Scientist: What is the target, and where does the binder sit?

Colleague: It is pseudo histidine-containing phosphotransfer protein 5 from the grass family, possibly just one domain of it. A nanobody sits on a mostly helical surface that mixes hydrophobic and polar side chains. Structures and outcomes here are all predictions, with no affinity measurements behind them.

Scientist: The target sequence is MEYGNLRRQAASLKKSLFDQGYLDEQFCQVEDLQDEANPNFAEEVVSLFFKDSTRVMLNFEQAIEKHPKDFARWDTHMQQLKGSCSSIGASRVKNECTSFRNFCGEENAEGCTRSFQKVKREHAVLRQKWESYFQLLRQAGPAGTATRPAGK

The starting nanobody is QVQLQESGGGLVQPGGSLRLSCAASGRTFSGLAMGWFRQAPGKGREFVASIRWSGGITDYTDSVKGRFTISRDNAKNTMYLQMNNLKPEDTATYYCARGFVLGSSTTLPVINHWGQGTQVTVSS

Structure prediction before any mutation:
């Protein structure tokens, strides 16, 4: 079965996200919930993930400044982020959350700081890649939509 | 195709109890959750309780903690909401819902299917 050019590009991008470890199988299960009644479900879930994870990361940045070396408090924030990553299949960000939590257990504030910068970087890269993926899907359009004119 | 069928609503006096049921069809996997939402007259639809299909993790809105219990029966593919010590402010249409929930986050489920709703009225 041949895909249109945009659908092939989206499939190739998704494959690269799995191959490079940005995503794991859990994201496939999220996509499997999408159907004709819910044609944008996966994009909605990913949008919610970024809204929630951005809020958690902002709260954590405040906690670092207001509660220096409060490793128990820091760990609680990062466990929340790690849980969200696990549920949606954001494996690269999840792994860096784990590294951060290991530094918390060692009470290594410098390691925590470096690891959090990596969390922010991986999170931003994943946002960009997922946005590109859904952009391709939107441009390809759902089958049968008569109201999506070309070039608009 | 997922089908959700609620039952168990009715009229009760304050302090009374009801048990809502929601029978579901379709696939299960670890990321699925089911839940109850309610909509009172003149208000938006609000979260009441959820239960994850795997692990049985539950969550409740604050106003029902200690009074409502969500549970499931995997063999019957059915979710329940036991509502005890009902108050007039619990009066609403209760909707069964199925969706995806983010890990240990406090974020509400992303719903992909809704039931038709069942009326619960708490009045003397």
């Amino acid at each position: 079965m041949e895909y249109g050019n945009l659908r092939r590009q989206a499939a190739s991008l998704k494959k690269s996200l799995f191959d490079q470890g940005y995503l794991d199988e859990q994201f496939c299960q999220v996509e499997d919930l999408q159907d004709e009644a819910n044609p944008n479900f996966a994009e909605e879930v990913v949008s919610l993930f970024f809204k929630d994870s951005t809020r958690v990361m902002l709260n954590f940045e405040q906690a670092i400044e207001k509660h220096p070396k409060d490793f128990a408090r820091w760990d609680t924030h990062m466990q929340q982020l790690k849980g969200s990553c696990s549920s949606i299949g954001a494996s690269r960000v999840k792994n860096e959350c784990t590294s951060f939590r290991n530094f918390c257990g060692e009470e290594n504030a410098e390691g925590c700081t470096r690891s959090f910068q990596k969390v922010k970087r991986e999170h931003a890269v994943l946002r960009q890649k997922w946005e590109s993926y859904f952009q391709l899907l939107r441009q390809a359009g759902p089958a049968g939509t008569a109201t999506r004119p070309a070039g608009k | 195709q997922v089908q959700l069928q609620e039952s168990g609503g009715g009229l009760v006096q304050p302090g009374g109890s009801l048990r809502l049921s929601c029978a579901a069809s379709g696939r299960t996997f670890s990321g699925l959750a089911m839940g109850w939402f309610r909509q009172a007259p003149g208000k938006g639809r609000e979260f009441v309780a959820s239960i994850r299909w795997s692990g049985g993790i539950t969550d409740y809105t604050d106003s029902v903690k200690g009074r409502f219990t969500i549970s499931r029966d995997n063999a019957k593919n059915t979710m329940y909401l036991q509502m005890n010590n009902l108050k007039p402010e619990d009066t609403a249409t209760y909707y069964c819902a199925r969706g995806f929930v983010l890990g240990s986050s406090t974020t509400l489920p992303v719903i992909n299917h809704w039931g038709q709703g069942t009326q619960v009225t708490v009045s003397s």

Numbering sequentially along each chain, what touches what?

Colleague: In the binder's CDR3, Phe100, Leu102 and Val110 cover target residues including Phe41, Val45, Leu48 and Phe49. In CDR1, Phe29 meets the target's Gln29 and Leu33. Each mutant is compared with the incumbent, the best design so far.

Scientist: Taking mutations as always the binder's, what about serine 30 to histidine with leucine 102 to threonine?

Colleague: The mutant underperforms in silico, with no reliable pose. Ser30 only grazed the target, while Leu102 lay against its Leu48 and Phe49. A smaller, more polar threonine may cover them poorly.

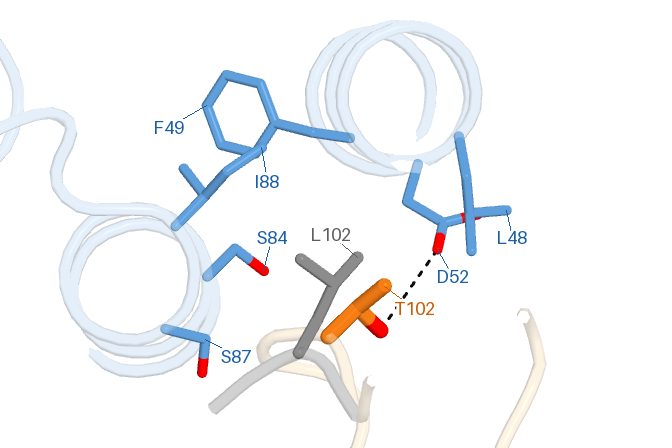
Leucine 102 to threonine near the target's Leu48 and Phe49, with the old side chain gray, the new one orange and target residues blue. Here and below, any dashes link polar atoms that lie close in one sampled model; the text goes by what most predictions agree on, which may be fewer bonds.

Scientist: Phenylalanine 100 to tyrosine, with threonine 106 to leucine?

Colleague: The modelled interaction gets weaker, and the pose is uncertain. Thr106 had no stable contact, but Phe100 nestled among the target's Val30, Leu33, Phe41, Val45 and Ser87. That largely oily hollow may not accommodate a hydroxyl.

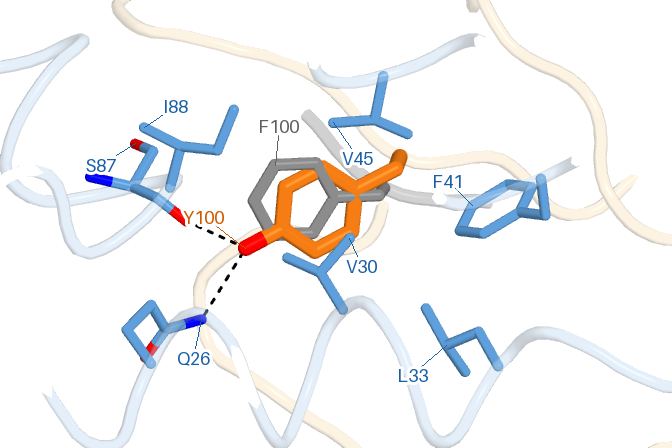
Phenylalanine 100 to tyrosine amid the target's Val30, Leu33, Phe41 and Val45.

Scientist: Phenylalanine 100 to glutamate, with leucine 102 to histidine?

Colleague: This pair is predicted to diminish binding sharply. No dependable pose emerges, but burying a charge and a polar ring where two hydrophobic side chains sat is probably costly.

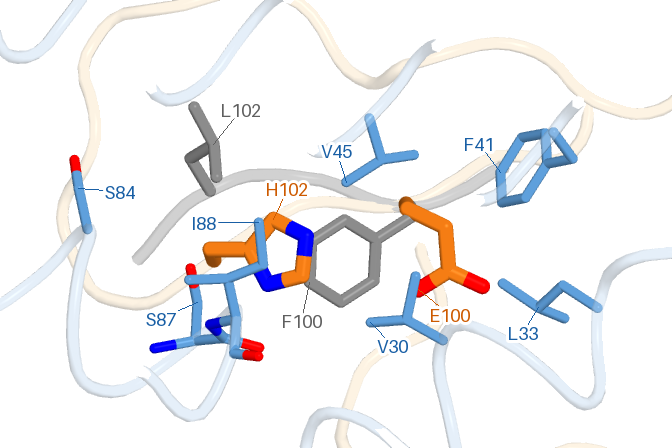
Phenylalanine 100 to glutamate and leucine 102 to histidine, laid onto the earlier pose near the target's Phe41, Val45 and Ser87.

Scientist: Leucine 102 to arginine, with threonine 107 to phenylalanine?

Colleague: The modelled interaction gets much weaker, again without a trustworthy pose. Arginine brings charge to an oily patch, and phenylalanine cannot reproduce Thr107's hydrogen bond to the target's Asp52. Either could be responsible.

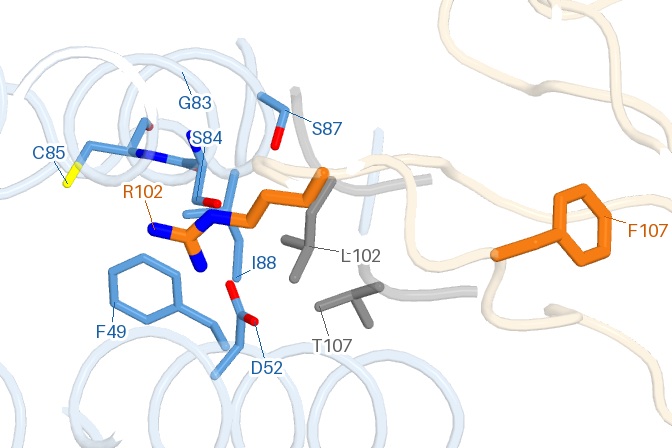
Leucine 102 to arginine and threonine 107 to phenylalanine, laid onto the earlier pose near the target's Phe49 and Asp52.

Scientist: Phenylalanine 29 to tyrosine, with glycine 31 to asparagine?

Colleague: This mutant outperforms in silico and becomes the incumbent. Tyr29 keeps the packing against the target's Gln29 and Leu33. Where glycine had no lasting contact, Asn31 rests on the target's Ser87 and hydrogen-bonds to its backbone, a plausible source of the gain.

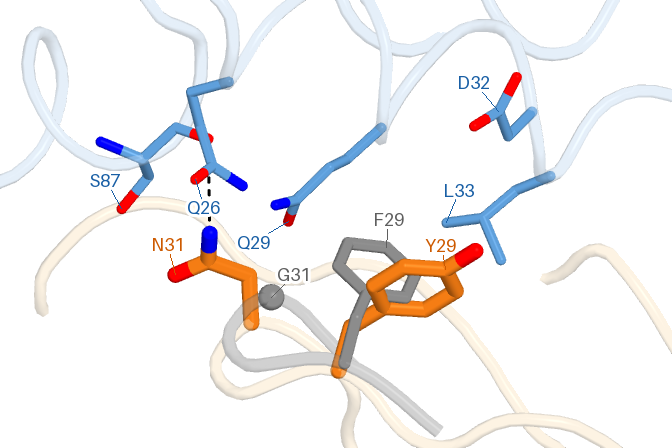
Phenylalanine 29 to tyrosine and glycine 31 to asparagine beside the target's Gln29, Leu33 and Ser87.

Scientist: Tyrosine 29 to threonine, with valine 110 to isoleucine?

Colleague: Predicted binding is essentially unchanged, so the incumbent stays. Thr29 loses the target's Leu33, while Ile110 covers Phe41, Val45 and Leu48 as valine did. New contacts, from binder Arg27 to target Asp32 and binder Leu102 to target Asp52, may compensate.

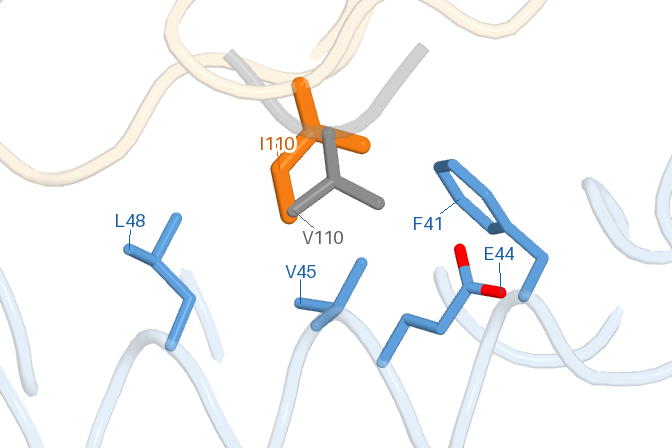
Valine 110 to isoleucine against the target's Phe41, Val45 and Leu48.

Scientist: Serine 104 to aspartate, with proline 109 to alanine?

Colleague: The modelled interaction gets stronger, and both mutations are carried forward. Ser104 brushed the target's Gln80, and Asp104 has no regular partner. Unlike proline, Ala109 reaches the target's Leu48. The binder's Asn31 adds another hydrogen bond to Ser87, though Leu102 leaves the target's Phe49. Removing proline's constraint may let the loop settle differently.

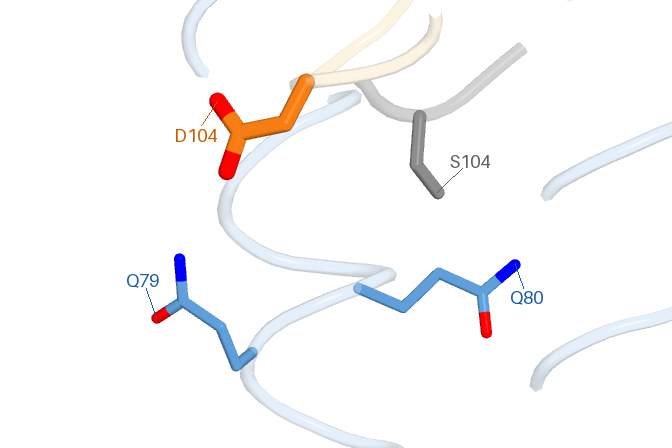
Serine 104 to aspartate near the target's Gln79 and Gln80.

Scientist: Valine 110 to tyrosine, with asparagine 112 to tyrosine?

Colleague: The mutant ties in silico and is not kept. Tyr110 adds contact with the target's Leu48 and a hydrogen bond to Glu44. Tyr112 retains the backbone bond to the target's Asn38 and the packing on Phe41. Both rings apparently fit, but extra contacts bring no clear benefit.

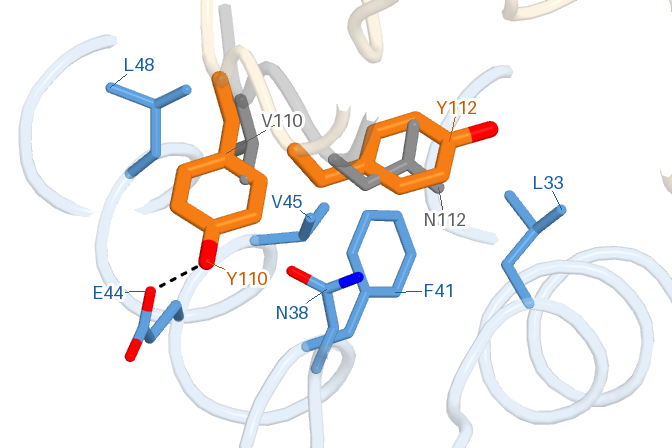
Valine 110 to tyrosine and asparagine 112 to tyrosine by the target's Asn38, Phe41 and Glu44.

Scientist: Asparagine 31 to histidine, with leucine 102 to valine?

Colleague: Together they are predicted to diminish binding. His31 still touches the target's Ser87 but loses both hydrogen bonds. Val102 keeps the target's Leu48 and adds Phe49 and Ser84, so the missing bonds are the likelier explanation.

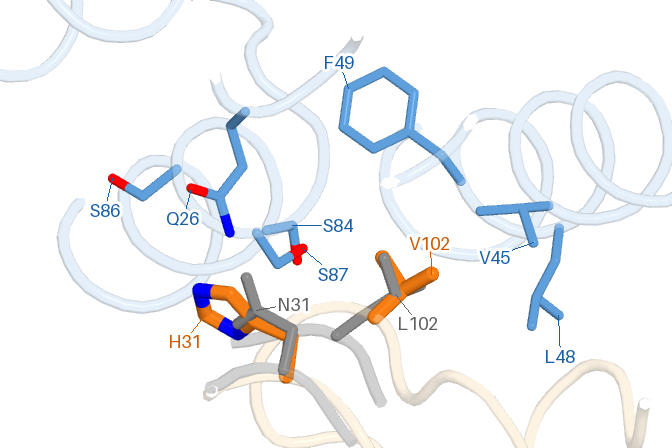
Leucine 102 to valine and asparagine 31 to histidine near the target's Leu48, Phe49 and Ser87.

Scientist: Tyrosine 29 to histidine, with glycine 103 to valine?

Colleague: The modelled interaction weakens. His29 trades packing on the target's Gln29 for a hydrogen bond. Val103 presses against the target's Gly83 and Ser87 but loses glycine's backbone bond to Ser87, and the binder's Leu102 shifts from Leu48 to Asp52. A branched side chain may displace the loop.

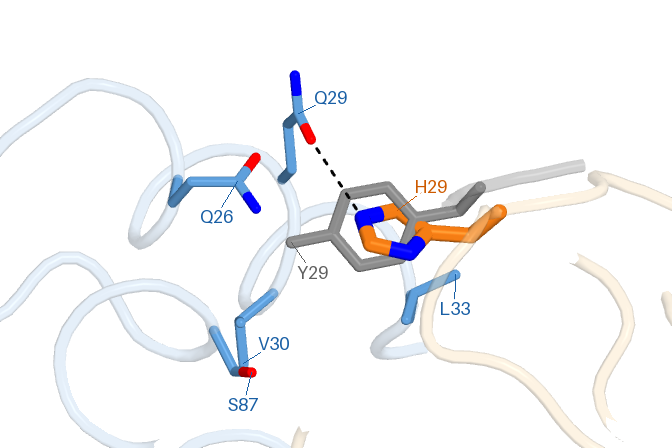
Tyrosine 29 to histidine beside the target's Gln29 and Leu33.

Scientist: Tyrosine 29 to leucine, with leucine 32 to aspartate?

Colleague: This one underperforms in silico, despite some added CDR3 packing. Leu29 keeps tyrosine's partners, but the binder's new Asp32 hardly reaches the target's Leu33, which leucine covered. Carboxylate probably suits that hydrophobic neighbour poorly. The binder's Asn31 also loses one bond to Ser87.

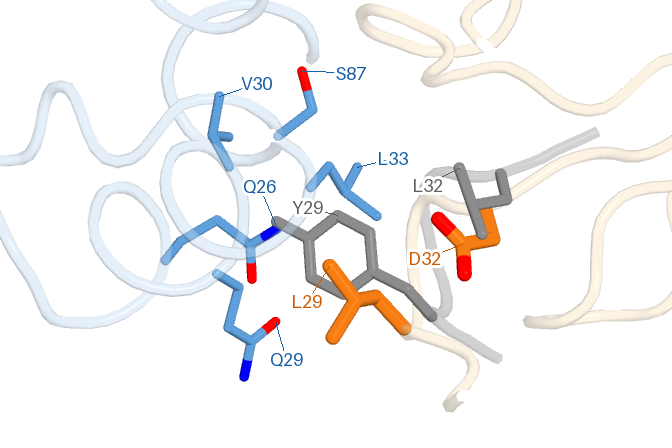
Tyrosine 29 to leucine and leucine 32 to aspartate near the target's Gln29 and Leu33.

Scientist: Glycine 103 to isoleucine, with alanine 109 to tyrosine?

Colleague: The mutant underperforms badly in silico. Ile103 keeps the backbone bond to the target's Ser87, and Tyr109 adds hydrogen bonds to Asp52 and the backbone of Leu48 and Phe49. Yet the binder's Asn31, Leu102 and Val110 each lose a contact, suggesting that the added bulk disturbs the surrounding fit.

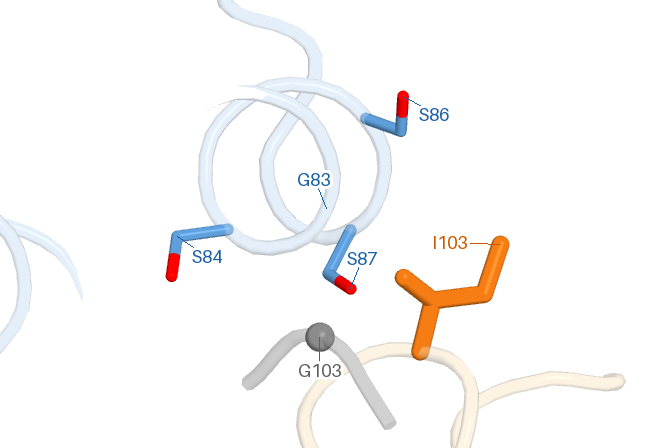
Glycine 103 to isoleucine by the target's Ser86 and Ser87.

Scientist: Glycine 103 to serine, with aspartate 104 to threonine?

Colleague: Here the modelled interaction gets weaker. Position 104 stays unengaged, while Ser103 loses the backbone bond and only skims the target's Ser87. Even a small side chain may be awkward there.

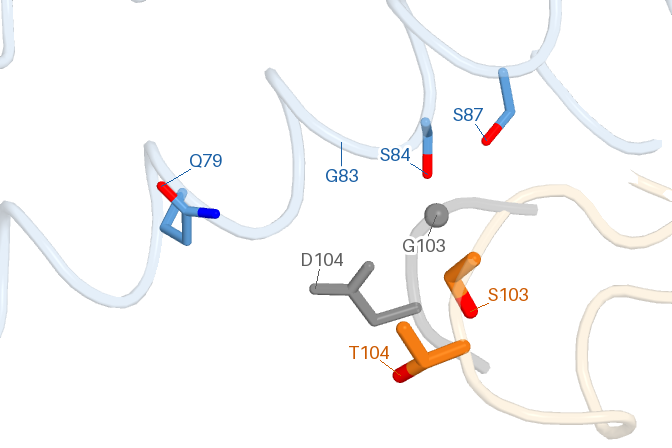
Glycine 103 to serine and aspartate 104 to threonine near the target's Gly83 and Ser87.

Scientist: Tyrosine 29 to leucine, with glycine 103 to serine?

Colleague: These are predicted to diminish binding. Leu29 loses the target's Leu33 and just grazes Gln29. Ser103 touches the target's Gly83 and this time keeps the Ser87 bond, so losing that bond cannot explain every setback involving position 103.

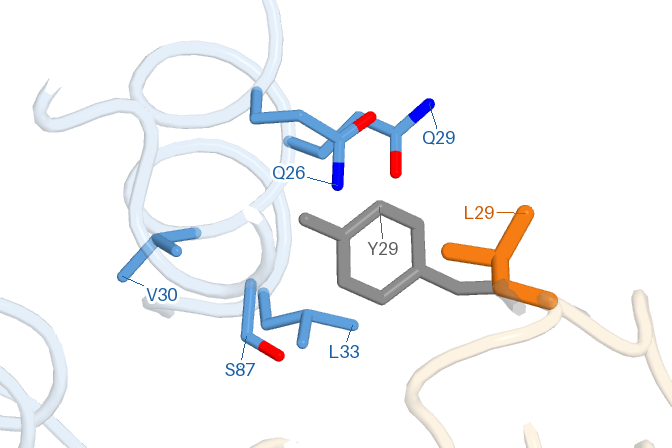
Tyrosine 29 to leucine near the target's Gln29 and Leu33.

Scientist: Arginine 27 to lysine, with asparagine 112 to isoleucine?

Colleague: The pair is predicted to boost binding, giving a new incumbent. Arginine scarcely met the target's Asp32, whereas Lys27 forms a salt bridge with it, and the binder's Tyr29 adds a hydrogen bond there. Ile112 keeps the backbone bond to the target's Asn38 and extends its packing from Phe41 to Leu33, both natural partners for a hydrophobic side chain. These gains seem to outweigh Asn31 losing one bond to Ser87.

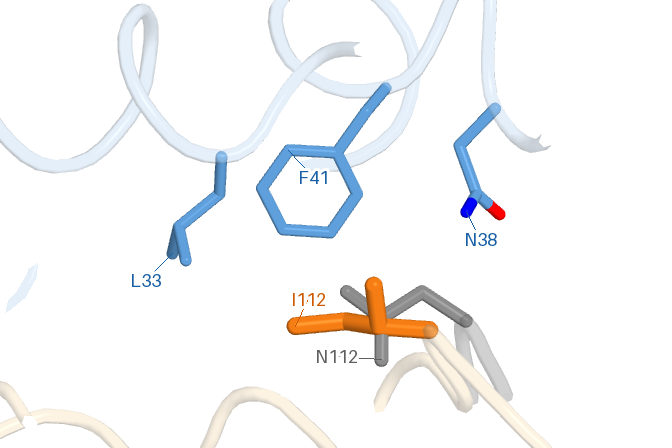
Asparagine 112 to isoleucine among the target's Leu33, Asn38 and Phe41.

Scientist: Isoleucine 111 to valine, with isoleucine 112 to asparagine?

Colleague: That mutant underperforms in silico. Val111 loses only a faint touch on the target's Asn38. Asn112 gives up the target's Leu33, and the binder's Lys27 loses its salt bridge, hinting that Ile112 helps position CDR1.

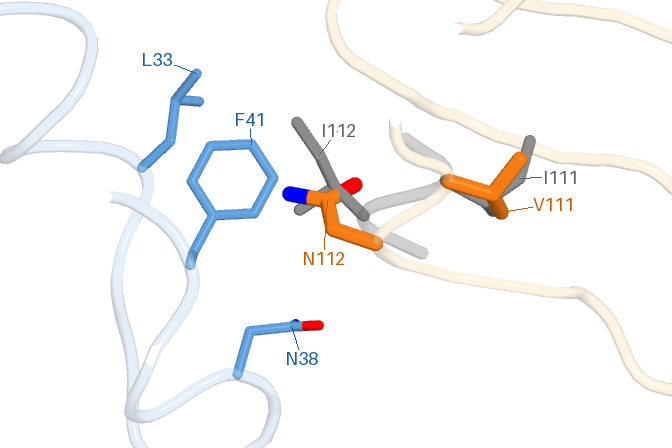
Isoleucine 112 to asparagine and isoleucine 111 to valine beside the target's Leu33, Asn38 and Phe41.

Scientist: Lysine 27 to phenylalanine, with alanine 109 to tryptophan?

Colleague: The modelled interaction is weaker. Phe27 reaches the target's Leu33 but cannot pair with Asp32, probably a poor trade. Trp109, for all its size, only brushes the target's Leu48, as alanine does in the incumbent.

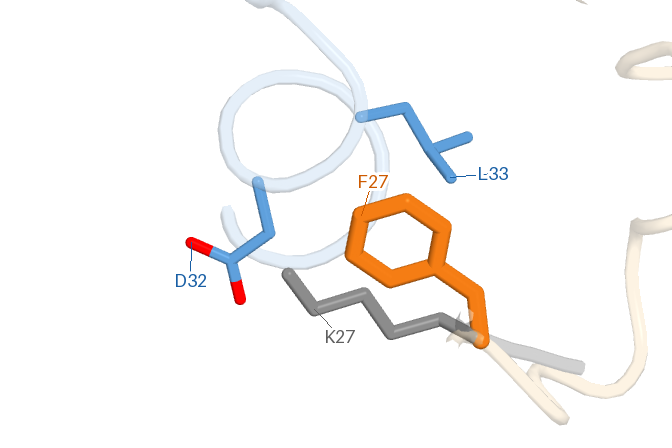
Lysine 27 to phenylalanine near the target's Asp32 and Leu33.

Scientist: Which design comes out best?

Colleague: The one with Lys27, Tyr29, Asn31, Asp104, Ala109 and Ile112. It far outperforms the start in silico, with moderate confidence in its interface. Its sequence is QVQLQESGGGLVQPGGSLRLSCAASGKTYSNLAMGWFRQAPGKGREFVASIRWSGGITDYTDSVKGRFTISRDNAKNTMYLQMNNLKPEDTATYYCARGFVLGDSTTLAVIIHWGQGTQVTVSS

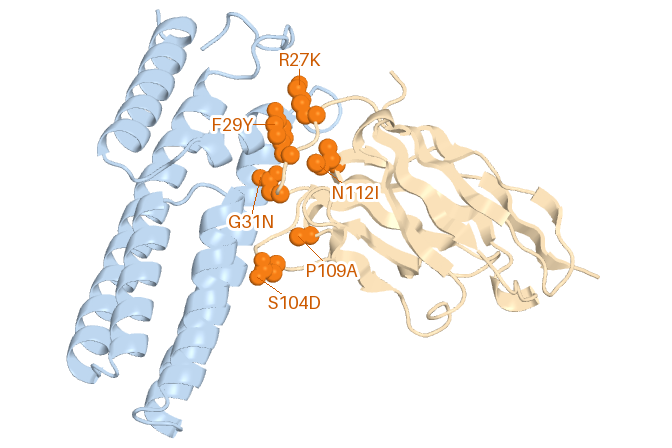
The final complex, with the target pale blue, the binder pale orange and side chains that differ from the start as orange spheres.

Scientist: What does this target want from a binder?

Colleague: The mutations came in pairs, so individual credit is tentative. The predictions favor hydrophobic side chains at binder positions 32, 100, 102 and 112, covering the target's Leu33, Phe41, Val45, Leu48 and Phe49. Position 110 shares that patch and appears to tolerate valine, isoleucine or tyrosine. Around it, they favor Lys27 and Tyr29 facing the target's Asp32, and Asn31 and Gly103 bonding to its Ser87, with His113 still meeting its Asp35. They disfavor polar or charged replacements at 32, 100 and 102, side chains at 103, and large rings at 109.